Designing a Nanobody Against a Thalassomonas Helix-Turn-Helix Regulator

How can a binder grip a surface where oily and charged side chains lie side by side? The target, a helix-turn-helix transcriptional regulator from Thalassomonas, poses this problem: covering its leucine, isoleucine and tyrosines can pay, but nearby lysines and acids need water or polar partners. All structures and binding outcomes here are computed, not measured.

Target sequence: MDGRMLLNSKNLKKLRKIKGLSQEKLAQECKDHRIQLSIASIKRAETGKQVLYRTAAALASYYQVSIDEICSQPG

Starting nanobody: QVQLVESGGGSAQPGGSLRLSCAVSGSIDLIISMGWFRQAPGKQRELVARIRVLIDRENYADSVKGRFTISRDNGWNTVYLQSNSLKPEDSAVYYCNVKMLGGSPLETFDYWGQGTQVTVSS

Co-folded model of the target and the binder:
């Protein structure tokens, strides 16, 4: 539940920019769609800091990709 | 928008080979998955193989592992399926598929080709 992981910040930024979103707009979109993902968590994920597994799951859900596509291990 | 054009289908003998190609044109930057599905008469459409673009990793259905190989060109404009050791059970319409991120929130789209028939004689 409370484990942490590193995500692939390059892939995350690419996905967000493809959708045409700022980090602020991404956080608002998650709020509007009841995905628990704060702007602070987005900033941590996109600057190479560890995030909760819950944050990784939220990003994967939002972008409709698997967690392994955004985790740092494959990249 | 993307357009998908399949080629390479046809007839083969058991043990033979066919190479399917899918040419992808349009806005390819948004593609996150490319691959092949197939549907035989009376059966559900099933995944054959795909490439997950962000990590350049292939996935195969168990029924084709070791016999089929998915690949792509460097620009992600063409995806290929090399289909070796063909069996009558491989007879189906093969569909090229791409999955794309949409512009709107939480949005993804699947695009499908028209399908190409593969027939392996018994």
């Amino acid at each position: 539940m409370d484990g942490r992981m590193l995500l692939n910040s390059k892939n995350l930024k690419k996905l967000r920019k493809i959708k045409g979103l700022s980090q602020e707009k991404l956080a608002q979109e998650c709020k509007d769609h009841r995905i628990q993902l704060s702007i602070a968590s987005i900033k941590r994920a996109e600057t190479g800091k560890q995030v909760l597994y819950r944050t990784a799951a939220a990003l994967a859900s939002y972008y409709q990709v698997s967690i392994d596509e955004i985790c740092s291990q494959p990249g | 928008q993307v357009q998908l054009v399949e080629s390479g289908g046809g007839s083969a003998q058991p043990g033979g080979s066919l190479r399917l190609s899918c040419a992808v044109s349009g806005s390819i930057d948004l593609i996150i998955s490319m691959g092949w599905f197939r549907q035989a008469p009376g059966k559900q459409r099933e995944l054959v193989a795909r490439i997950r673009v962000l990590i350049d990793r292939e996935n195969y259905a168990d029924s084709v592992k070791g016999r089929f190989t998915i690949s792509r060109d460097n620009g992600w404009n063409t995806v290929y399926l090399q289909s070796n050791s063909l069996k009558p059970e491989d007879s189906a319409v093969y569909y090229c598929n791409v999955k794309m991120l949409g512009g709107s929130p939480l949005e993804t789209f699947d695009y499908w080709g028209q399908g190409t028939q593969v027939t392996v004689s018994s």

Numbering is sequential along each chain, without an antibody scheme. Every change is in the nanobody, whose binding loops are CDR1, CDR2 and CDR3. Each trial builds on the best design so far and is compared with it.

Trial 1. What follows from leucine 54 to isoleucine in CDR2 and leucine 106 to valine in CDR3? Result: Predicted affinity decreases. Leu54 originally packs against the target's Asn11 and Leu15, and Leu106 against its Tyr62. Branching nearer the backbone may spoil either fit, but the variant's placement is uncertain.

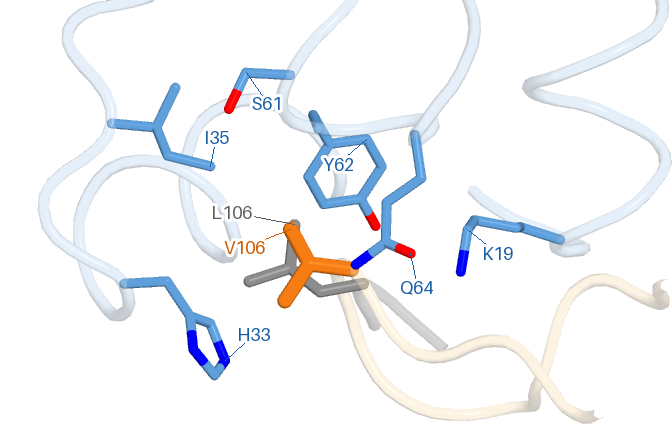
Leucine 106 to valine near the target's Tyr62 and Gln64, with the old side chain gray, the new orange and target residues blue. Each close-up shows one of several predicted models, with close polar atoms joined by dashes; a bond that most other predictions lack is treated as absent in the text.

Trial 2. How do leucine 101 to tyrosine and leucine 106 to lysine, both in CDR3, fare? Result: The variant is predicted to bind more weakly, with no reliable pose. The leucines rest on the target's Ile18 and Tyr62, respectively, where more polar replacements may be costly to bury.

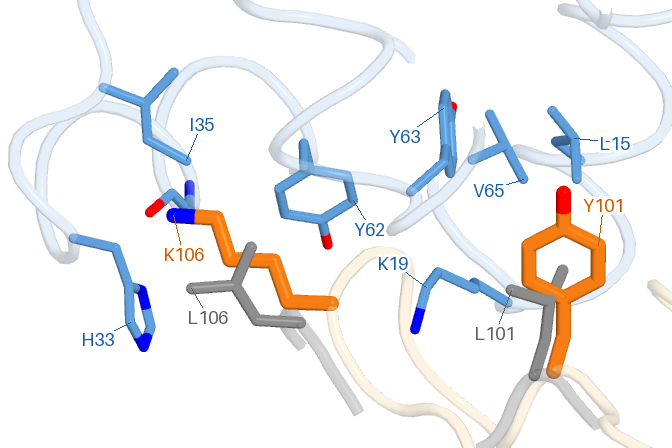
Leucine 101 to tyrosine and leucine 106 to lysine, overlaid on the earlier pose near the target's Leu15 and Tyr62.

Trial 3. What about leucine 54 to alanine, isoleucine 55 to phenylalanine and leucine 106 to aspartate? Result: The combination is computed to be unfavorable, and its pose is doubtful. It shortens one packing leucine, puts charge in place of another and adds bulk beside the target's Glu69 and Pro74. Any could be responsible.

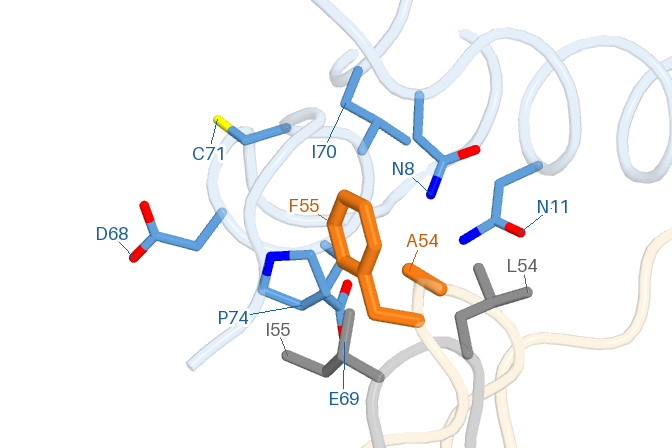
Leucine 54 to alanine and isoleucine 55 to phenylalanine near the target's Asn11, Glu69 and Pro74.

Trial 4. What comes of isoleucine 55 to asparagine in CDR2 and glycine 103 to arginine in CDR3? Result: Predicted affinity increases, and both changes are kept. Ile55 offered only packing, against the target's Glu69 and Pro74. Asn55 retains Glu69 and hydrogen-bonds to the target's Asp68, including its backbone, so an amide seems suited to this acidic patch. Arg103 only grazes the target, while Leu101 gains contact with the target's Lys19. Neither change is tested alone.

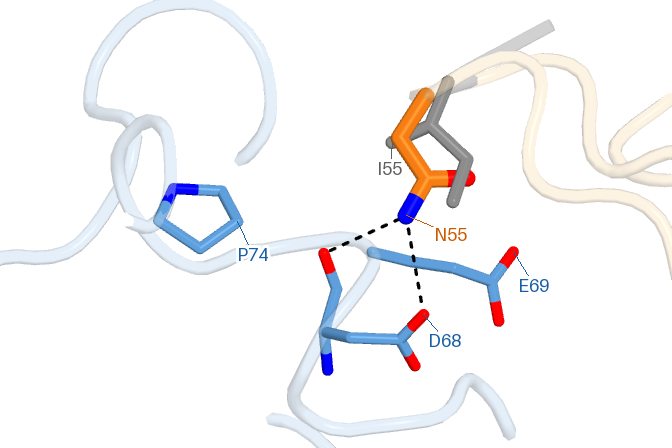
Isoleucine 55 to asparagine beside the target's Asp68, Glu69 and Pro74.

Trial 5. How does the design respond to isoleucine 32 to leucine in CDR1 and serine 104 to glycine in CDR3? Result: It is predicted to bind more tightly, and both changes carry forward. Ile32 merely brushed the target, whereas Leu32 packs on the target's Val65, plausibly a better hydrophobic fit. Gly104 preserves serine's backbone hydrogen bond to the target's Lys19, though Pro105 loses contact with the target's Tyr62.

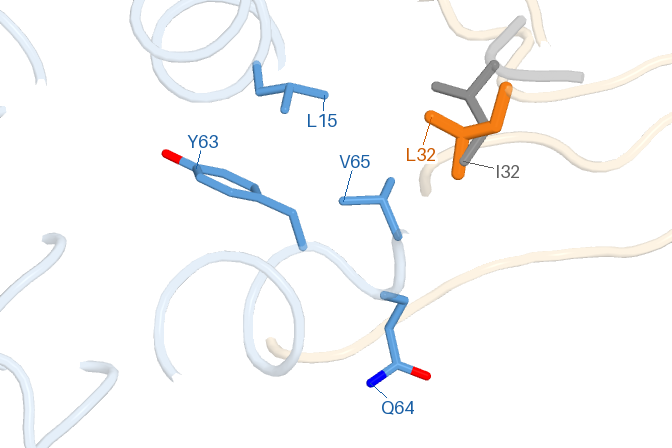
Isoleucine 32 to leucine near the target's Leu15 and Val65.

Trial 6. What is the effect of arginine 52 to proline in CDR2, with lysine 99 to arginine and proline 105 to leucine in CDR3? Result: Predicted affinity is essentially unchanged, so none is kept. Leu105 adds the target's Tyr62 to proline's contacts with Glu29 and His33. However, Pro52 cannot keep arginine's salt bridge to the target's Glu69, and Arg57 loses its own to the target's Asp68. Gains and losses may cancel. Position 99 makes no lasting contact either way.

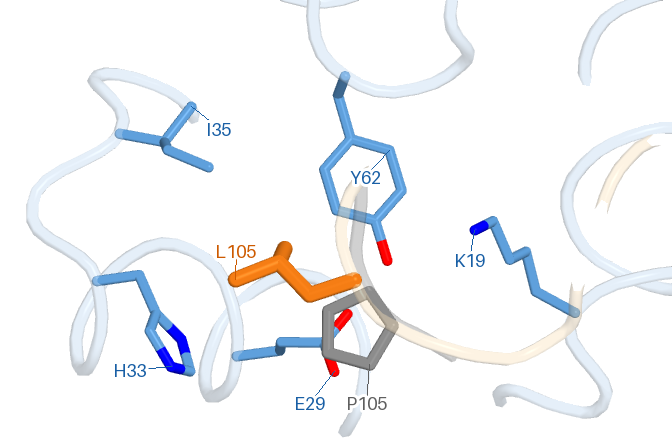
Proline 105 to leucine beside the target's Glu29, His33 and Tyr62.

Trial 7. Where do leucine 54 to aspartate, arginine 57 to threonine in CDR2 and proline 105 to threonine lead? Result: Predicted affinity decreases sharply, with no dependable pose. Leu54 by now packs on the target's Asn11, Leu15 and Glu69, a setting where aspartate could both lose packing and meet repulsion. Arg57's salt bridge is also given up.

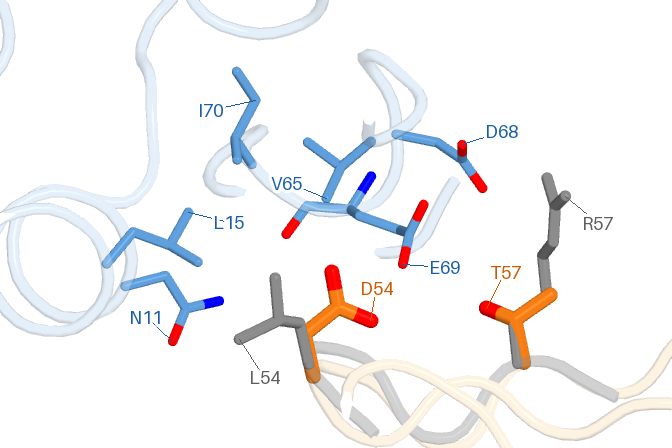
Leucine 54 to aspartate and arginine 57 to threonine, overlaid on the earlier pose near the target's Leu15, Asp68 and Glu69.

Trial 8. What happens with arginine 57 to tyrosine and proline 105 to lysine? Result: The variant is predicted to bind much more weakly. Tyr57 finds no stable contact to replace the salt bridge. Lys105 keeps the target's His33 but loses Glu29, despite their opposite charges. Leu30's new packing on the target's Lys14 and Leu15 apparently cannot compensate.

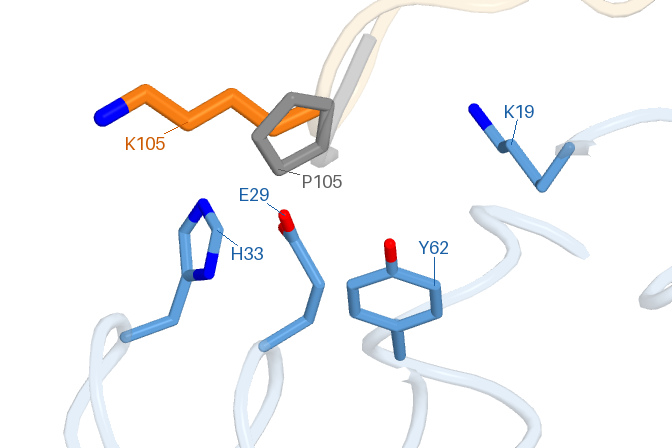
Proline 105 to lysine near the target's Glu29 and His33.

Trial 9. How do aspartate 29 to tyrosine in CDR1 and leucine 54 to serine perform? Result: They are computed to be strongly unfavorable, and the pose is unresolved. Asp29 only skims the target's Ile18, so suspicion falls on serine, which is probably too small and polar to replace Leu54's packing.

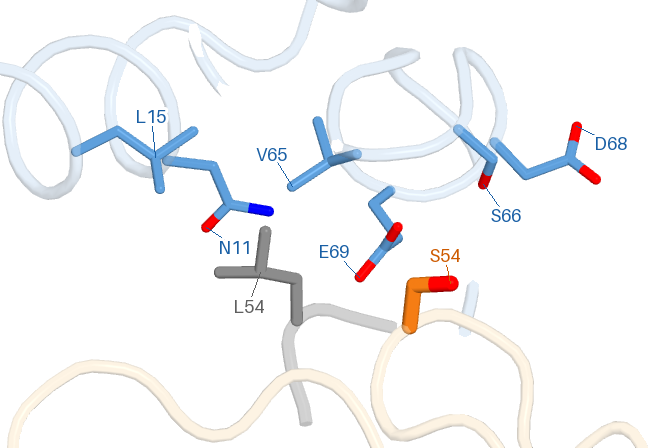
Leucine 54 to serine near the target's Asn11, Leu15 and Glu69.

Trial 10. What follows from leucine 32 to arginine, arginine 57 to histidine and proline 105 to glutamate? Result: Predicted affinity decreases greatly. Arg32 could bring charge against the target's hydrophobic Val65, and Glu105 could repel its Glu29, while His57 is a poor substitute in a salt bridge. Without a trustworthy pose, these remain guesses.

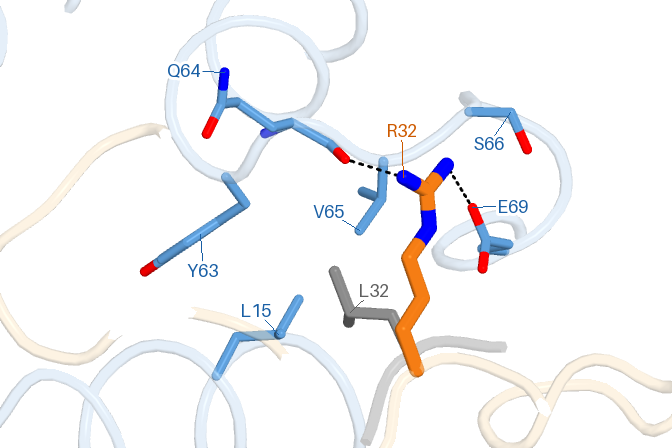
Leucine 32 to arginine near the target's Val65 and Glu69.

Trial 11. What about asparagine 55 to tyrosine and glycine 104 to glutamate? Result: The pair is computed to be highly unfavorable. Tyr55 trades the bonds to the target's Asp68 for wider packing and backbone hydrogen bonds along the target's Glu69 to Cys71. Glu104 keeps the bond to the target's Lys19. Yet Leu32, Leu54 and Arg57 all lose contacts, suggesting that the new ones disturb the surrounding fit.

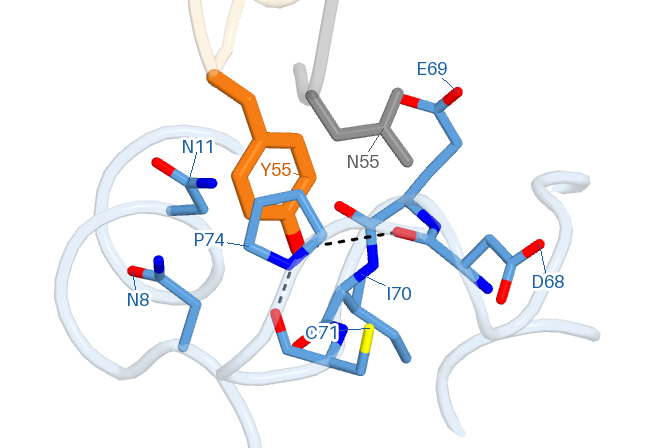
Asparagine 55 to tyrosine near the target's Asn8, Glu69 and Pro74.

Trial 12. What do leucine 54 to phenylalanine and glycine 102 to arginine in CDR3 do? Result: The design is predicted to bind far more weakly and cannot be placed reliably. A ring may fit Leu54's site poorly. Gly102's backbone bonds to the target's Lys19, where arginine could add crowding and repulsion.

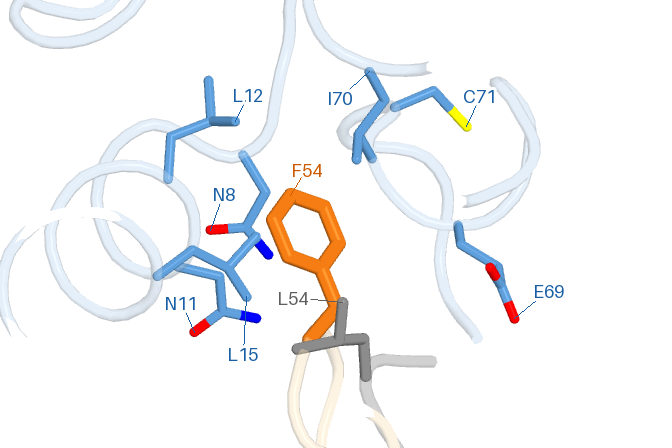
Leucine 54 to phenylalanine near the target's Asn11, Leu15 and Glu69.

Trial 13. How do leucine 32 to methionine and glycine 104 to tyrosine fare? Result: Predicted affinity decreases steeply. Met32 packs on the target's Leu15 instead of Val65, and Tyr104 retains the backbone bond to the target's Lys19. These modest contact differences do not explain so large a loss.

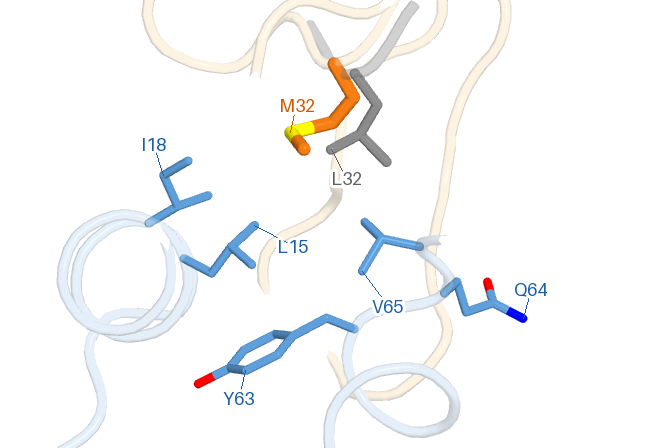
Leucine 32 to methionine near the target's Leu15 and Val65.

Trial 14. What comes of leucine 30 to serine in CDR1, arginine 52 to proline and proline 105 to leucine? Result: The combination is computed to be favorable, and all three are kept. Leu105 again reaches the target's Tyr62, while Leu101, Arg103 and Leu106 gain its Tyr63, Lys19 and Gln64, respectively. This packing may outweigh the lost salt bridges of Arg52 and Arg57, and the loss of one Asn55 hydrogen bond. Ser30 only grazes the target's Ile18, which leucine packed against. Trial 6 differs at both 30 and 99, so serine cannot take sole credit.

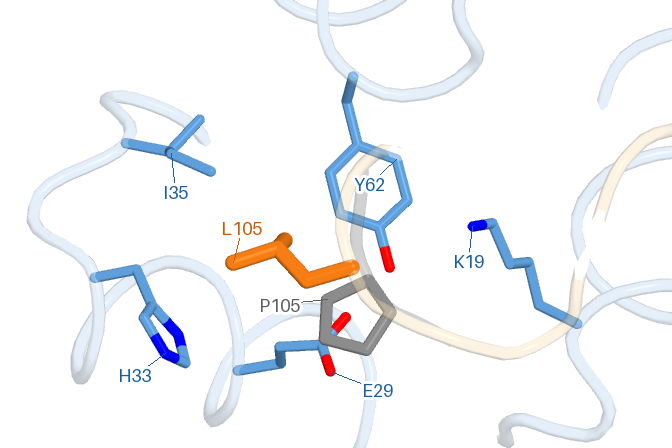
Proline 105 to leucine among the target's Glu29, His33 and Tyr62.

Trial 15. What is the effect of leucine 32 to tyrosine and leucine 106 to isoleucine? Result: The variant is predicted to bind much more weakly, in an uncertain pose. Leu32 packs on the target's Val65, and Leu106 on its Tyr62 and Gln64. Both replacements offer nonpolar surface, so shape may be the problem.

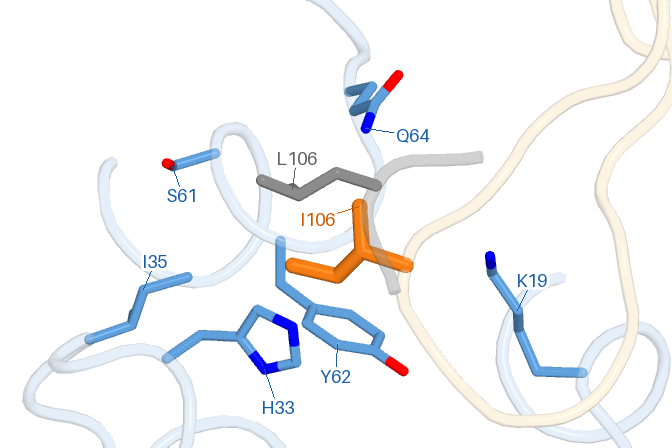
Leucine 106 to isoleucine near the target's Tyr62 and Gln64.

Trial 16. What happens with asparagine 55 to aspartate and leucine 101 to lysine? Result: Predicted affinity decreases markedly, and no convincing pose emerges. Aspartate lacks the amide that can donate a hydrogen bond to the target's Asp68 backbone. Lysine replaces a leucine nestled among the target's Leu15, Ile18, Lys19 and Tyr63. Each could also face a like charge.

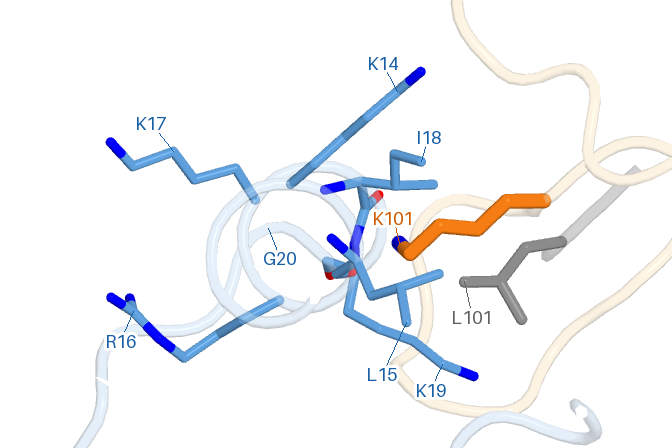
Leucine 101 to lysine, overlaid on the earlier pose near the target's Leu15, Ile18 and Lys19.

The best design overall comes from trial 14 and retains the changes from trials 4 and 5. It is predicted to bind far more tightly than the start, with a confidently modelled interface.

Final nanobody: QVQLVESGGGSAQPGGSLRLSCAVSGSIDSILSMGWFRQAPGKQRELVARIPVLNDRENYADSVKGRFTISRDNGWNTVYLQSNSLKPEDSAVYYCNVKMLGRGLLETFDYWGQGTQVTVSS

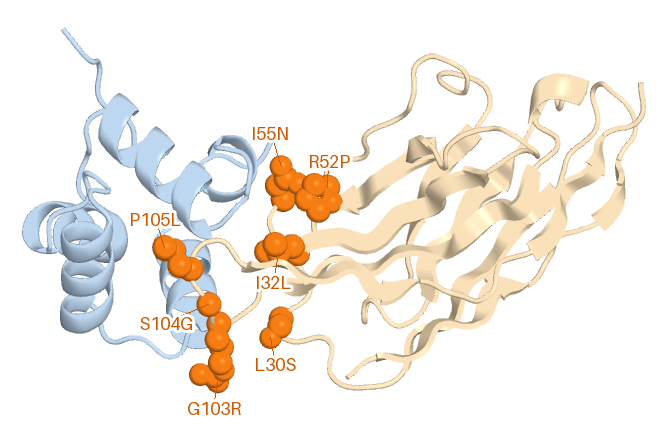
The final complex, with the target pale blue, the nanobody pale orange and side chains that differ from the start as orange spheres.

What does this target want? The predictions favor leucines at nanobody positions 32, 54, 101, 105 and 106, covering the target's Val65, Leu15, Ile18, Tyr62 and Tyr63. They favor a neutral hydrogen-bond donor, Asn55, against the target's Asp68 backbone, and glycines at 102 and 104, whose backbones bond to its Lys19. Pro52, Arg103 and Thr108 add packing, and the salt bridges appear dispensable when packing improves elsewhere.

The predictions argue against charge at the leucine positions, aspartate or tyrosine at 55, and larger side chains on the two glycines. Every variant replacing Leu54 or Leu106 fares worse, even with isoleucine. Because changes always come in groups, these preferences are inferences about individual positions.